Side-chain replacements in a nanobody against an aromatic ring hydroxylating enzyme

The target is an aromatic ring hydroxylating enzyme from the Rhizobium/Agrobacterium group.

Target sequence: MPNTSEQTDLIKQVRQQLSMVIDPEIGRSVVDMGLIYRIEADQAGDMYISMTTTTKGCPASTFLKEAIQACAASVAGVKSVEVELTYDPPWNPAMMTP

Starting nanobody, numbered sequentially along the chain: DVQLVESGGGLVQPGGSLRLSCVASGFTISKYAMGWVRQAPGKGLEWVSDIYFSGFTNYADSVKGRFAISRDNAKNTLYLQMNRLKPEDTAVYYCARHSGKDGGYDDGDYDIAGQGTQVTVSS

All structures and binding effects here are computed predictions, and experiments might show something different.

Problem 1. Binder D107 only grazes target N3 and T8. How does D107→Q compare with the start?

Solution. Predicted binding is essentially unchanged, so the start remains the incumbent, the best design so far and the basis of the next trial. Glutamine finds no lasting contact, and the aspartate apparently has little to lose.

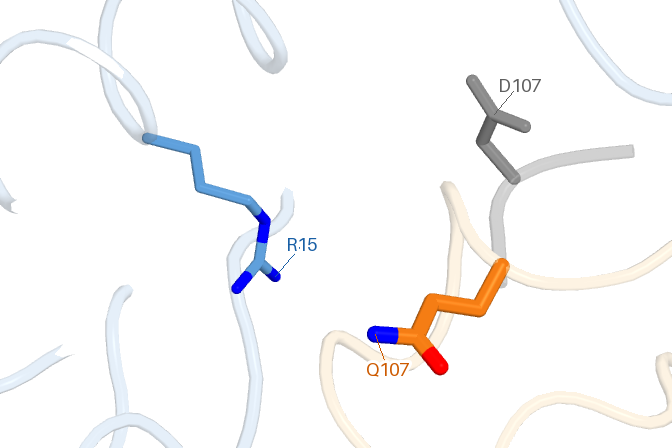
D107→Q near target R15, with the old binder overlaid on the new pose; the old side chain is gray, the new orange and target residues blue. Only one of the repeated predictions is pictured each time, with dashes for its possible hydrogen bonds; the text goes by what most predictions agree on, which may be fewer bonds.

Problem 2. Binder Y52 hydrogen-bonds to target N3 and rests against E40. What does Y52→L do?

Solution. It is predicted to improve binding and joins the incumbent. Leucine keeps the contact with target E40, gives up the N3 bond, and the pose shifts. A smaller side chain may let the binder settle more comfortably.

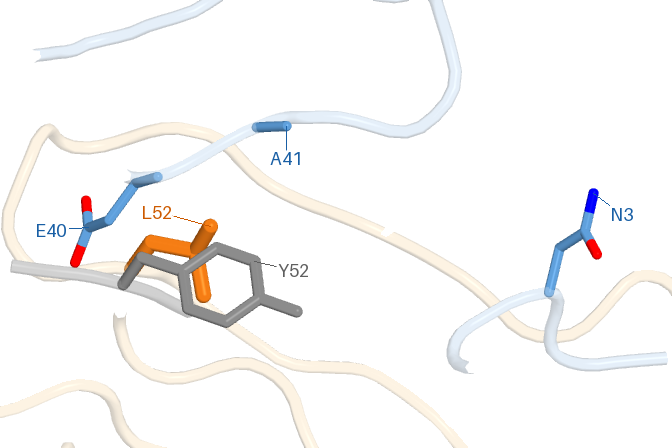
Y52→L with target N3, E40 and A41.

Problem 3. Binder S54 hydrogen-bonds to target E40 through both backbone and side chain, and touches Y48. How does S54→T fare?

Solution. The predicted loss is large, and no reliable pose emerges. Threonine keeps a hydroxyl, but branching right beside the backbone may be awkward against these target strands.

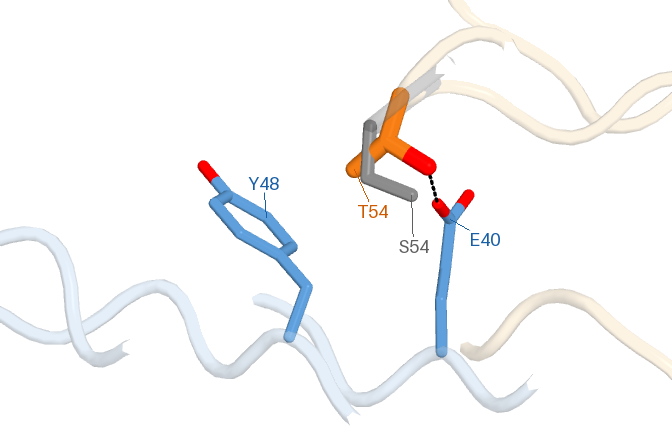
S54→T with target E40 and Y48.

Problem 4. The backbone of binder K31 hydrogen-bonds to R38 on a target strand. What follows from K31→H?

Solution. The variant is far inferior by the score, and its placement is uncertain. Histidine could offer the same backbone bond, so the contacts do not explain this result.

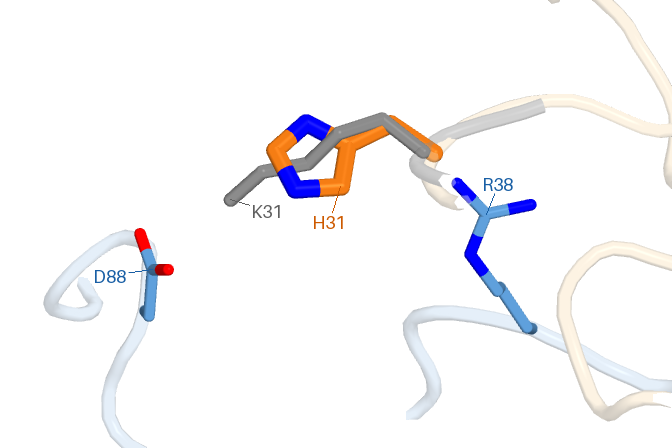
K31→H overlaid on the earlier pose, with target R38 and D88.

Problem 5. Binder S54 sits against target Y48 and bonds to E40. How does S54→R compare?

Solution. Predicted binding holds about level, and serine stays. Arginine preserves the backbone bond to target E40 and the Y48 contact, trading the hydroxyl's bond for a salt bridge to target E82. Binder W47 also meets target T4. The gains plausibly offset the loss.

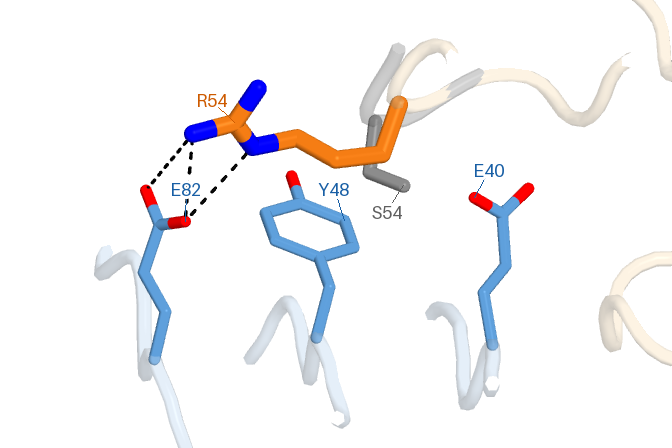
S54→R with target E40, Y48 and E82.

Problem 6. Binder S54 engages target E40 and Y48, while binder F56 lies across target E40, A41, D42, D46, M47 and Y48. What happens with S54→L and F56→Y together?

Solution. The pair is predicted to diminish binding sharply, leaving no dependable pose. Leucine can form neither serine's side-chain bond nor arginine's salt bridge, and tyrosine's hydroxyl may crowd its site. Either replacement could be responsible.

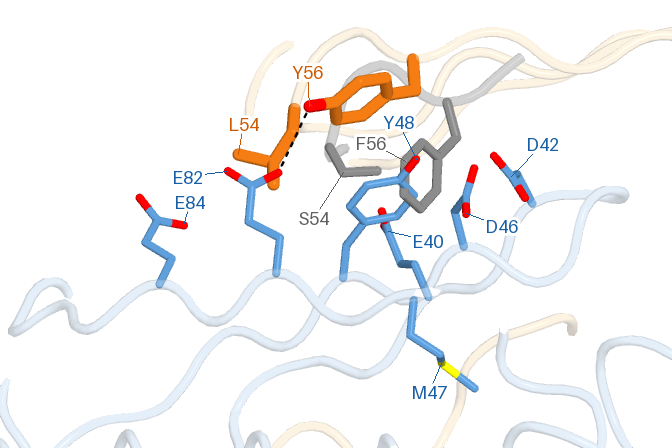
S54→L and F56→Y with target residues including E40, D42, Y48 and E82.

Problem 7. Binder F56 covers the target strand residues E40 to D42 and D46 to Y48. What is the effect of F56→R?

Solution. It is predicted to impair binding, and the complex cannot be placed with confidence. Although the patch is acidic, it seems to suit a flat, nonpolar ring better than a flexible positive side chain.

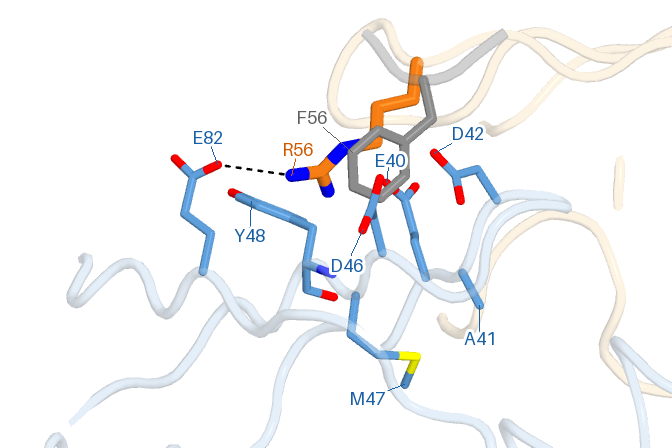
F56→R with target residues including E40, D42, D46 and Y48.

Problem 8. Binder L52 touches target E40, and binder Y105 leans on target T4 and Q7. How do L52→Y and Y105→G fare together?

Solution. They roughly tie with the incumbent, which stays. Binder Y52 contacts target E40, and the G105 backbone hydrogen-bonds to target N3. The ring at 105 may be dispensable, though opposing effects could be cancelling.

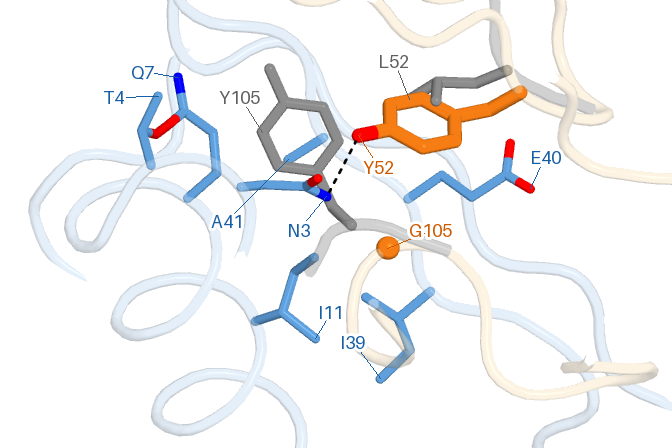
L52→Y and Y105→G with target residues including N3, T4, Q7 and E40.

Problem 9. Binder G103 lightly brushes target I11, I39 and E40. What does G103→V do?

Solution. It brings a large predicted gain and is carried forward. The V103 backbone hydrogen-bonds to the backbones of target I39 and A41, and binder K101 now lies against target R38. Valine favors extended conformations, so it probably steadies a flexible loop in a shape that pairs with the target strand.

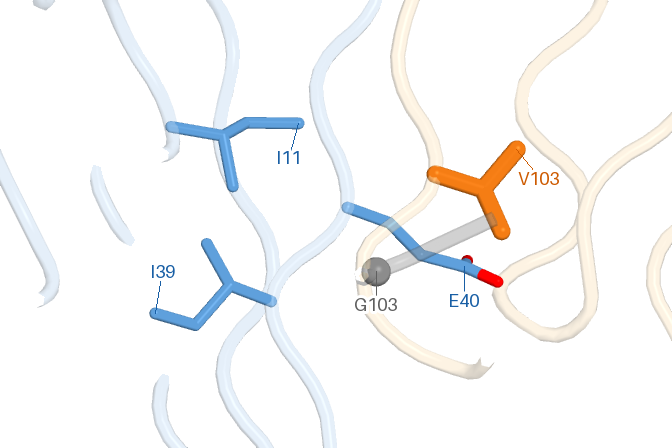
G103→V with target I11, I39 and E40.

Problem 10. Binder Y105 now contacts target T4, Q7 and Q43. How does Y105→S compare?

Solution. The score hardly moves, and tyrosine is retained. Serine only skims target T4, A41 and Q43, suggesting that the ring's contacts contribute little.

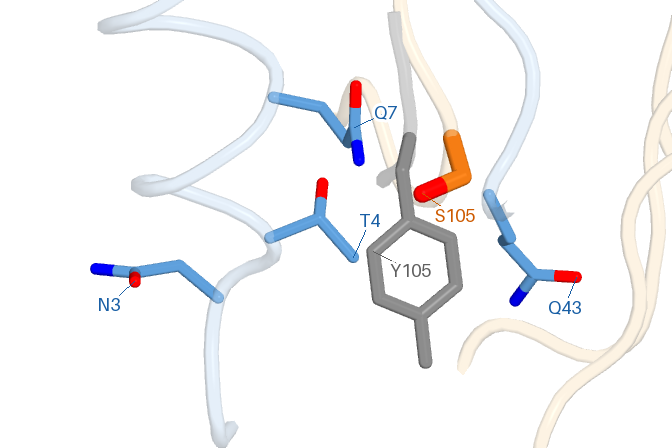
Y105→S with target N3, T4, Q7 and Q43.

Problem 11. Binder D106 has faint contact with target M1 and T4, as does binder D107 with target T8. What comes of D106→L with D107→E?

Solution. Together they are predicted to boost binding, and both enter the incumbent. Binder L106 rests on target T8. Binder E107 touches target T8, D9 and I11 and hydrogen-bonds to the backbone of L10, I11 and K12. Glutamate's extra reach probably lets it cap the start of this helix, where exposed amides welcome a negative charge.

Elsewhere, binder N58 bonds to the target A41 backbone, binder K101 meets target Y37 and pairs backbones with I39, and binder Y105 leaves target Q7. This trial cannot divide the credit between the replacements.

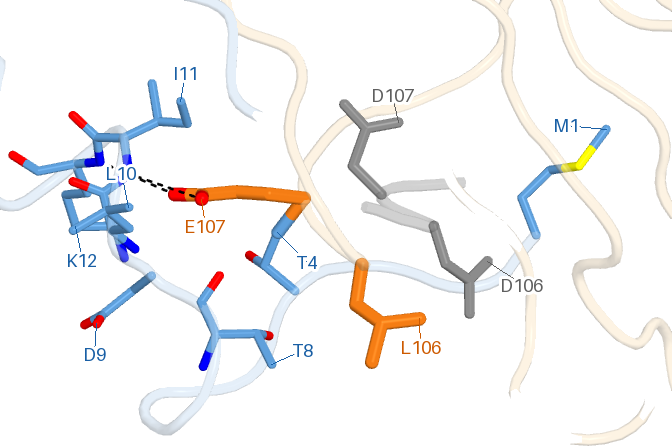
D106→L and D107→E with target M1, T4 and T8 through K12.

Problem 12. Binder F53 nestles against target R38 and Y48, with its backbone bonded to E40. How does F53→E fare?

Solution. The variant is inferior by the score. Glutamate keeps the backbone bond and forms a salt bridge with target R38, but loses Y48 and sits near the like charge of E40. Binder K31 and K101 lose their backbone bonds, while binder Y105 gains a hydrogen bond to target Q43. Repulsion and lost aromatic packing likely outweigh the additions.

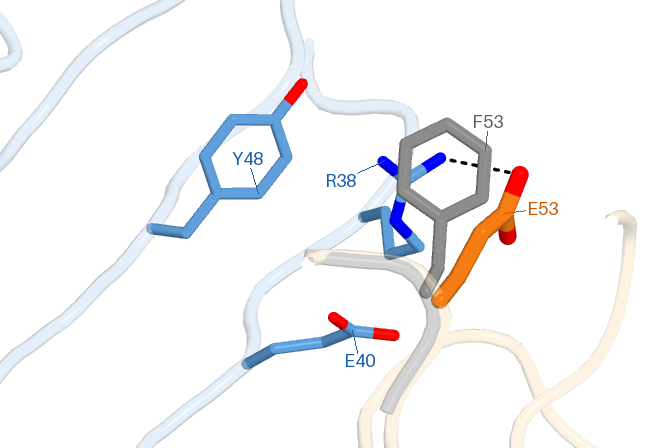
F53→E with target R38, E40 and Y48.

Problem 13. Binder K101 runs along target Y37 and R38, despite the latter's like charge, and pairs backbones with I39. Binder G104 scarcely reaches target I11 and A41. What do K101→L and G104→V do together?

Solution. A large predicted loss results. The pose shifts, binder L101 has no stable contact, and V104 meets target R15. Binder D102 loses its contact with target I11 and its salt bridge to R15, and binder N58 loses its bond to target A41. Either replacement might be unseating the loop.

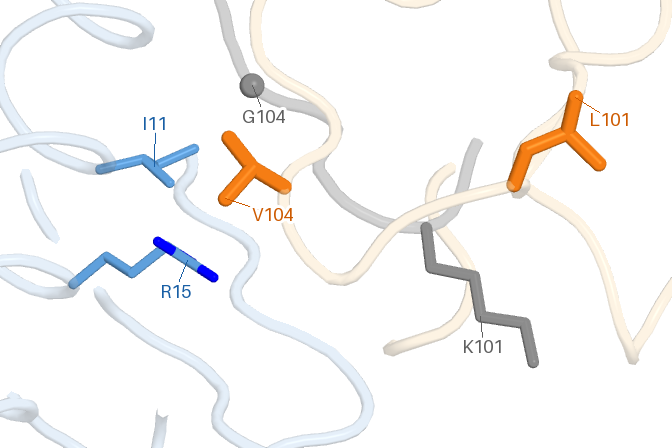
K101→L and G104→V with target I11 and R15, the old binder overlaid on the new pose.

Problem 14. Binder F53 engages target R38, E40 and Y48, while binder E107 contacts target T8 through K12. What follows from F53→K with E107→M?

Solution. They are predicted to impair binding severely, with no trustworthy pose. Lysine may repel target R38, and methionine lacks a carboxylate for the helix, but this trial does not separate the effects.

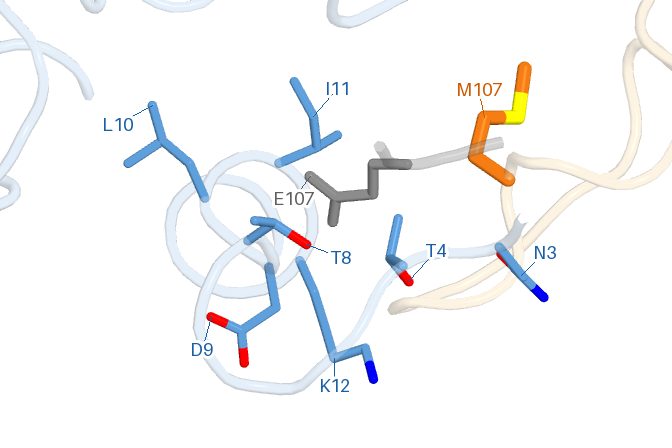
E107→M overlaid on the earlier pose, with target N3, T4 and T8 through K12.

Problem 15. Binder K101 touches target Y37 and R38 and shares a backbone bond with I39. How does K101→Y compare?

Solution. It is far inferior by the score. Tyrosine makes only glancing contact with target Y37 and R38, and binder E107 loses its bond to target K12. As with leucine, removing the like charge brings no evident benefit, so lysine's slender, flexible shape may be what fits.

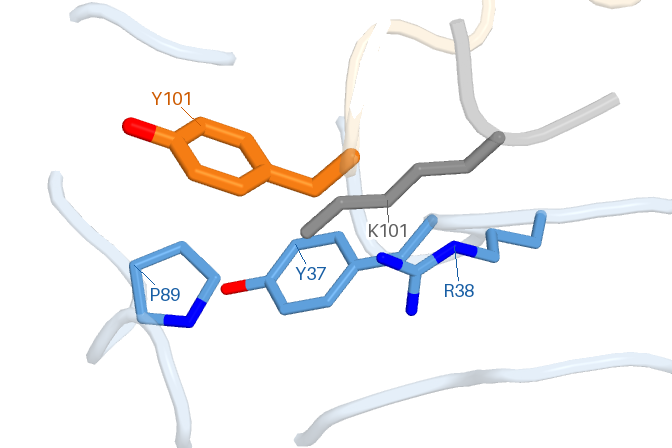
K101→Y with target Y37, R38 and P89, the old binder overlaid on the new pose.

Problem 16. Binder E107 touches target T8, D9 and I11 and bonds to the backbone of L10 through K12. What does E107→M do alone?

Solution. It is predicted to diminish binding. Methionine retains only the contact with target I11, and binder K101 loses target Y37 and its I39 bond. This supports a helix-capping role for glutamate. The loss is smaller than in trial 14, suggesting that F53→K adds harm there.

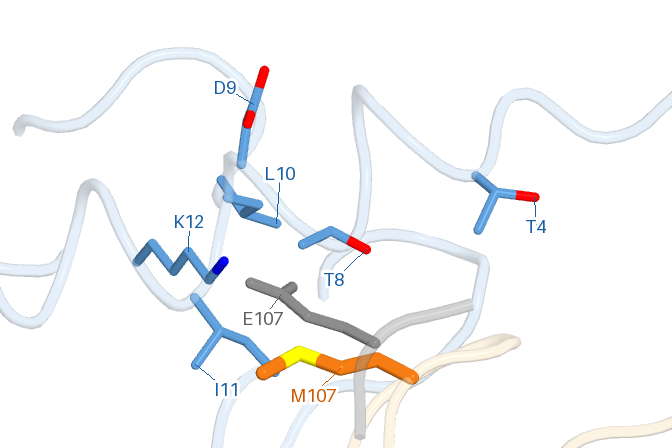
E107→M with target T4 and T8 through K12.

The best design is the incumbent from trial 11, carrying Y52→L, G103→V, D106→L and D107→E. It is far superior to the start by the score, and its interface is predicted with confidence.

Final sequence: DVQLVESGGGLVQPGGSLRLSCVASGFTISKYAMGWVRQAPGKGLEWVSDILFSGFTNYADSVKGRFAISRDNAKNTLYLQMNRLKPEDTAVYYCARHSGKDVGYLEGDYDIAGQGTQVTVSS

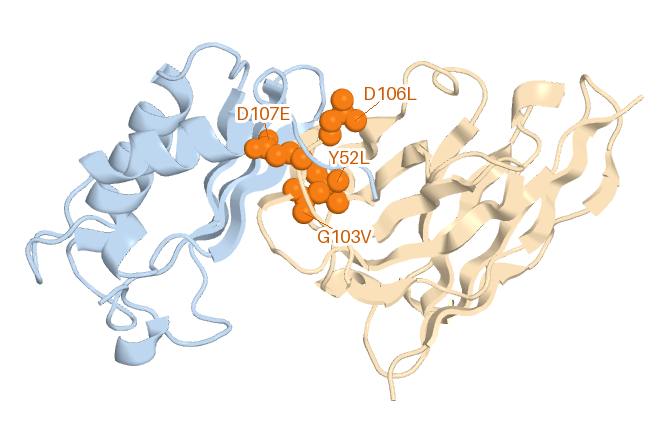
The final complex, with the target pale blue, the binder pale orange and side chains that differ from the start as orange spheres.

The predictions favor a binder that follows the target strand from Y37 to D42 and reaches the helix at L10. Binder V103 and a slender K101 supply backbone pairing, D102 bridges to target R15, and E107 offers a carboxylate to the helix backbone. Phenylalanines at binder 53 and 56 cover the surface around target E40 and Y48. Binder 52 favors leucine, 54 accepts serine or arginine, and 105 tolerates a small residue. Leucine fits at 106, though its own contribution is untested.

The predictions disfavor histidine at binder 31, glutamate and probably lysine at 53, threonine at 54, arginine at 56, tyrosine at 101 and methionine at 107. They also argue against combining L54 with Y56, or L101 with V104. Across this site, shape and backbone hydrogen bonds appear to matter more than simply matching opposite charges.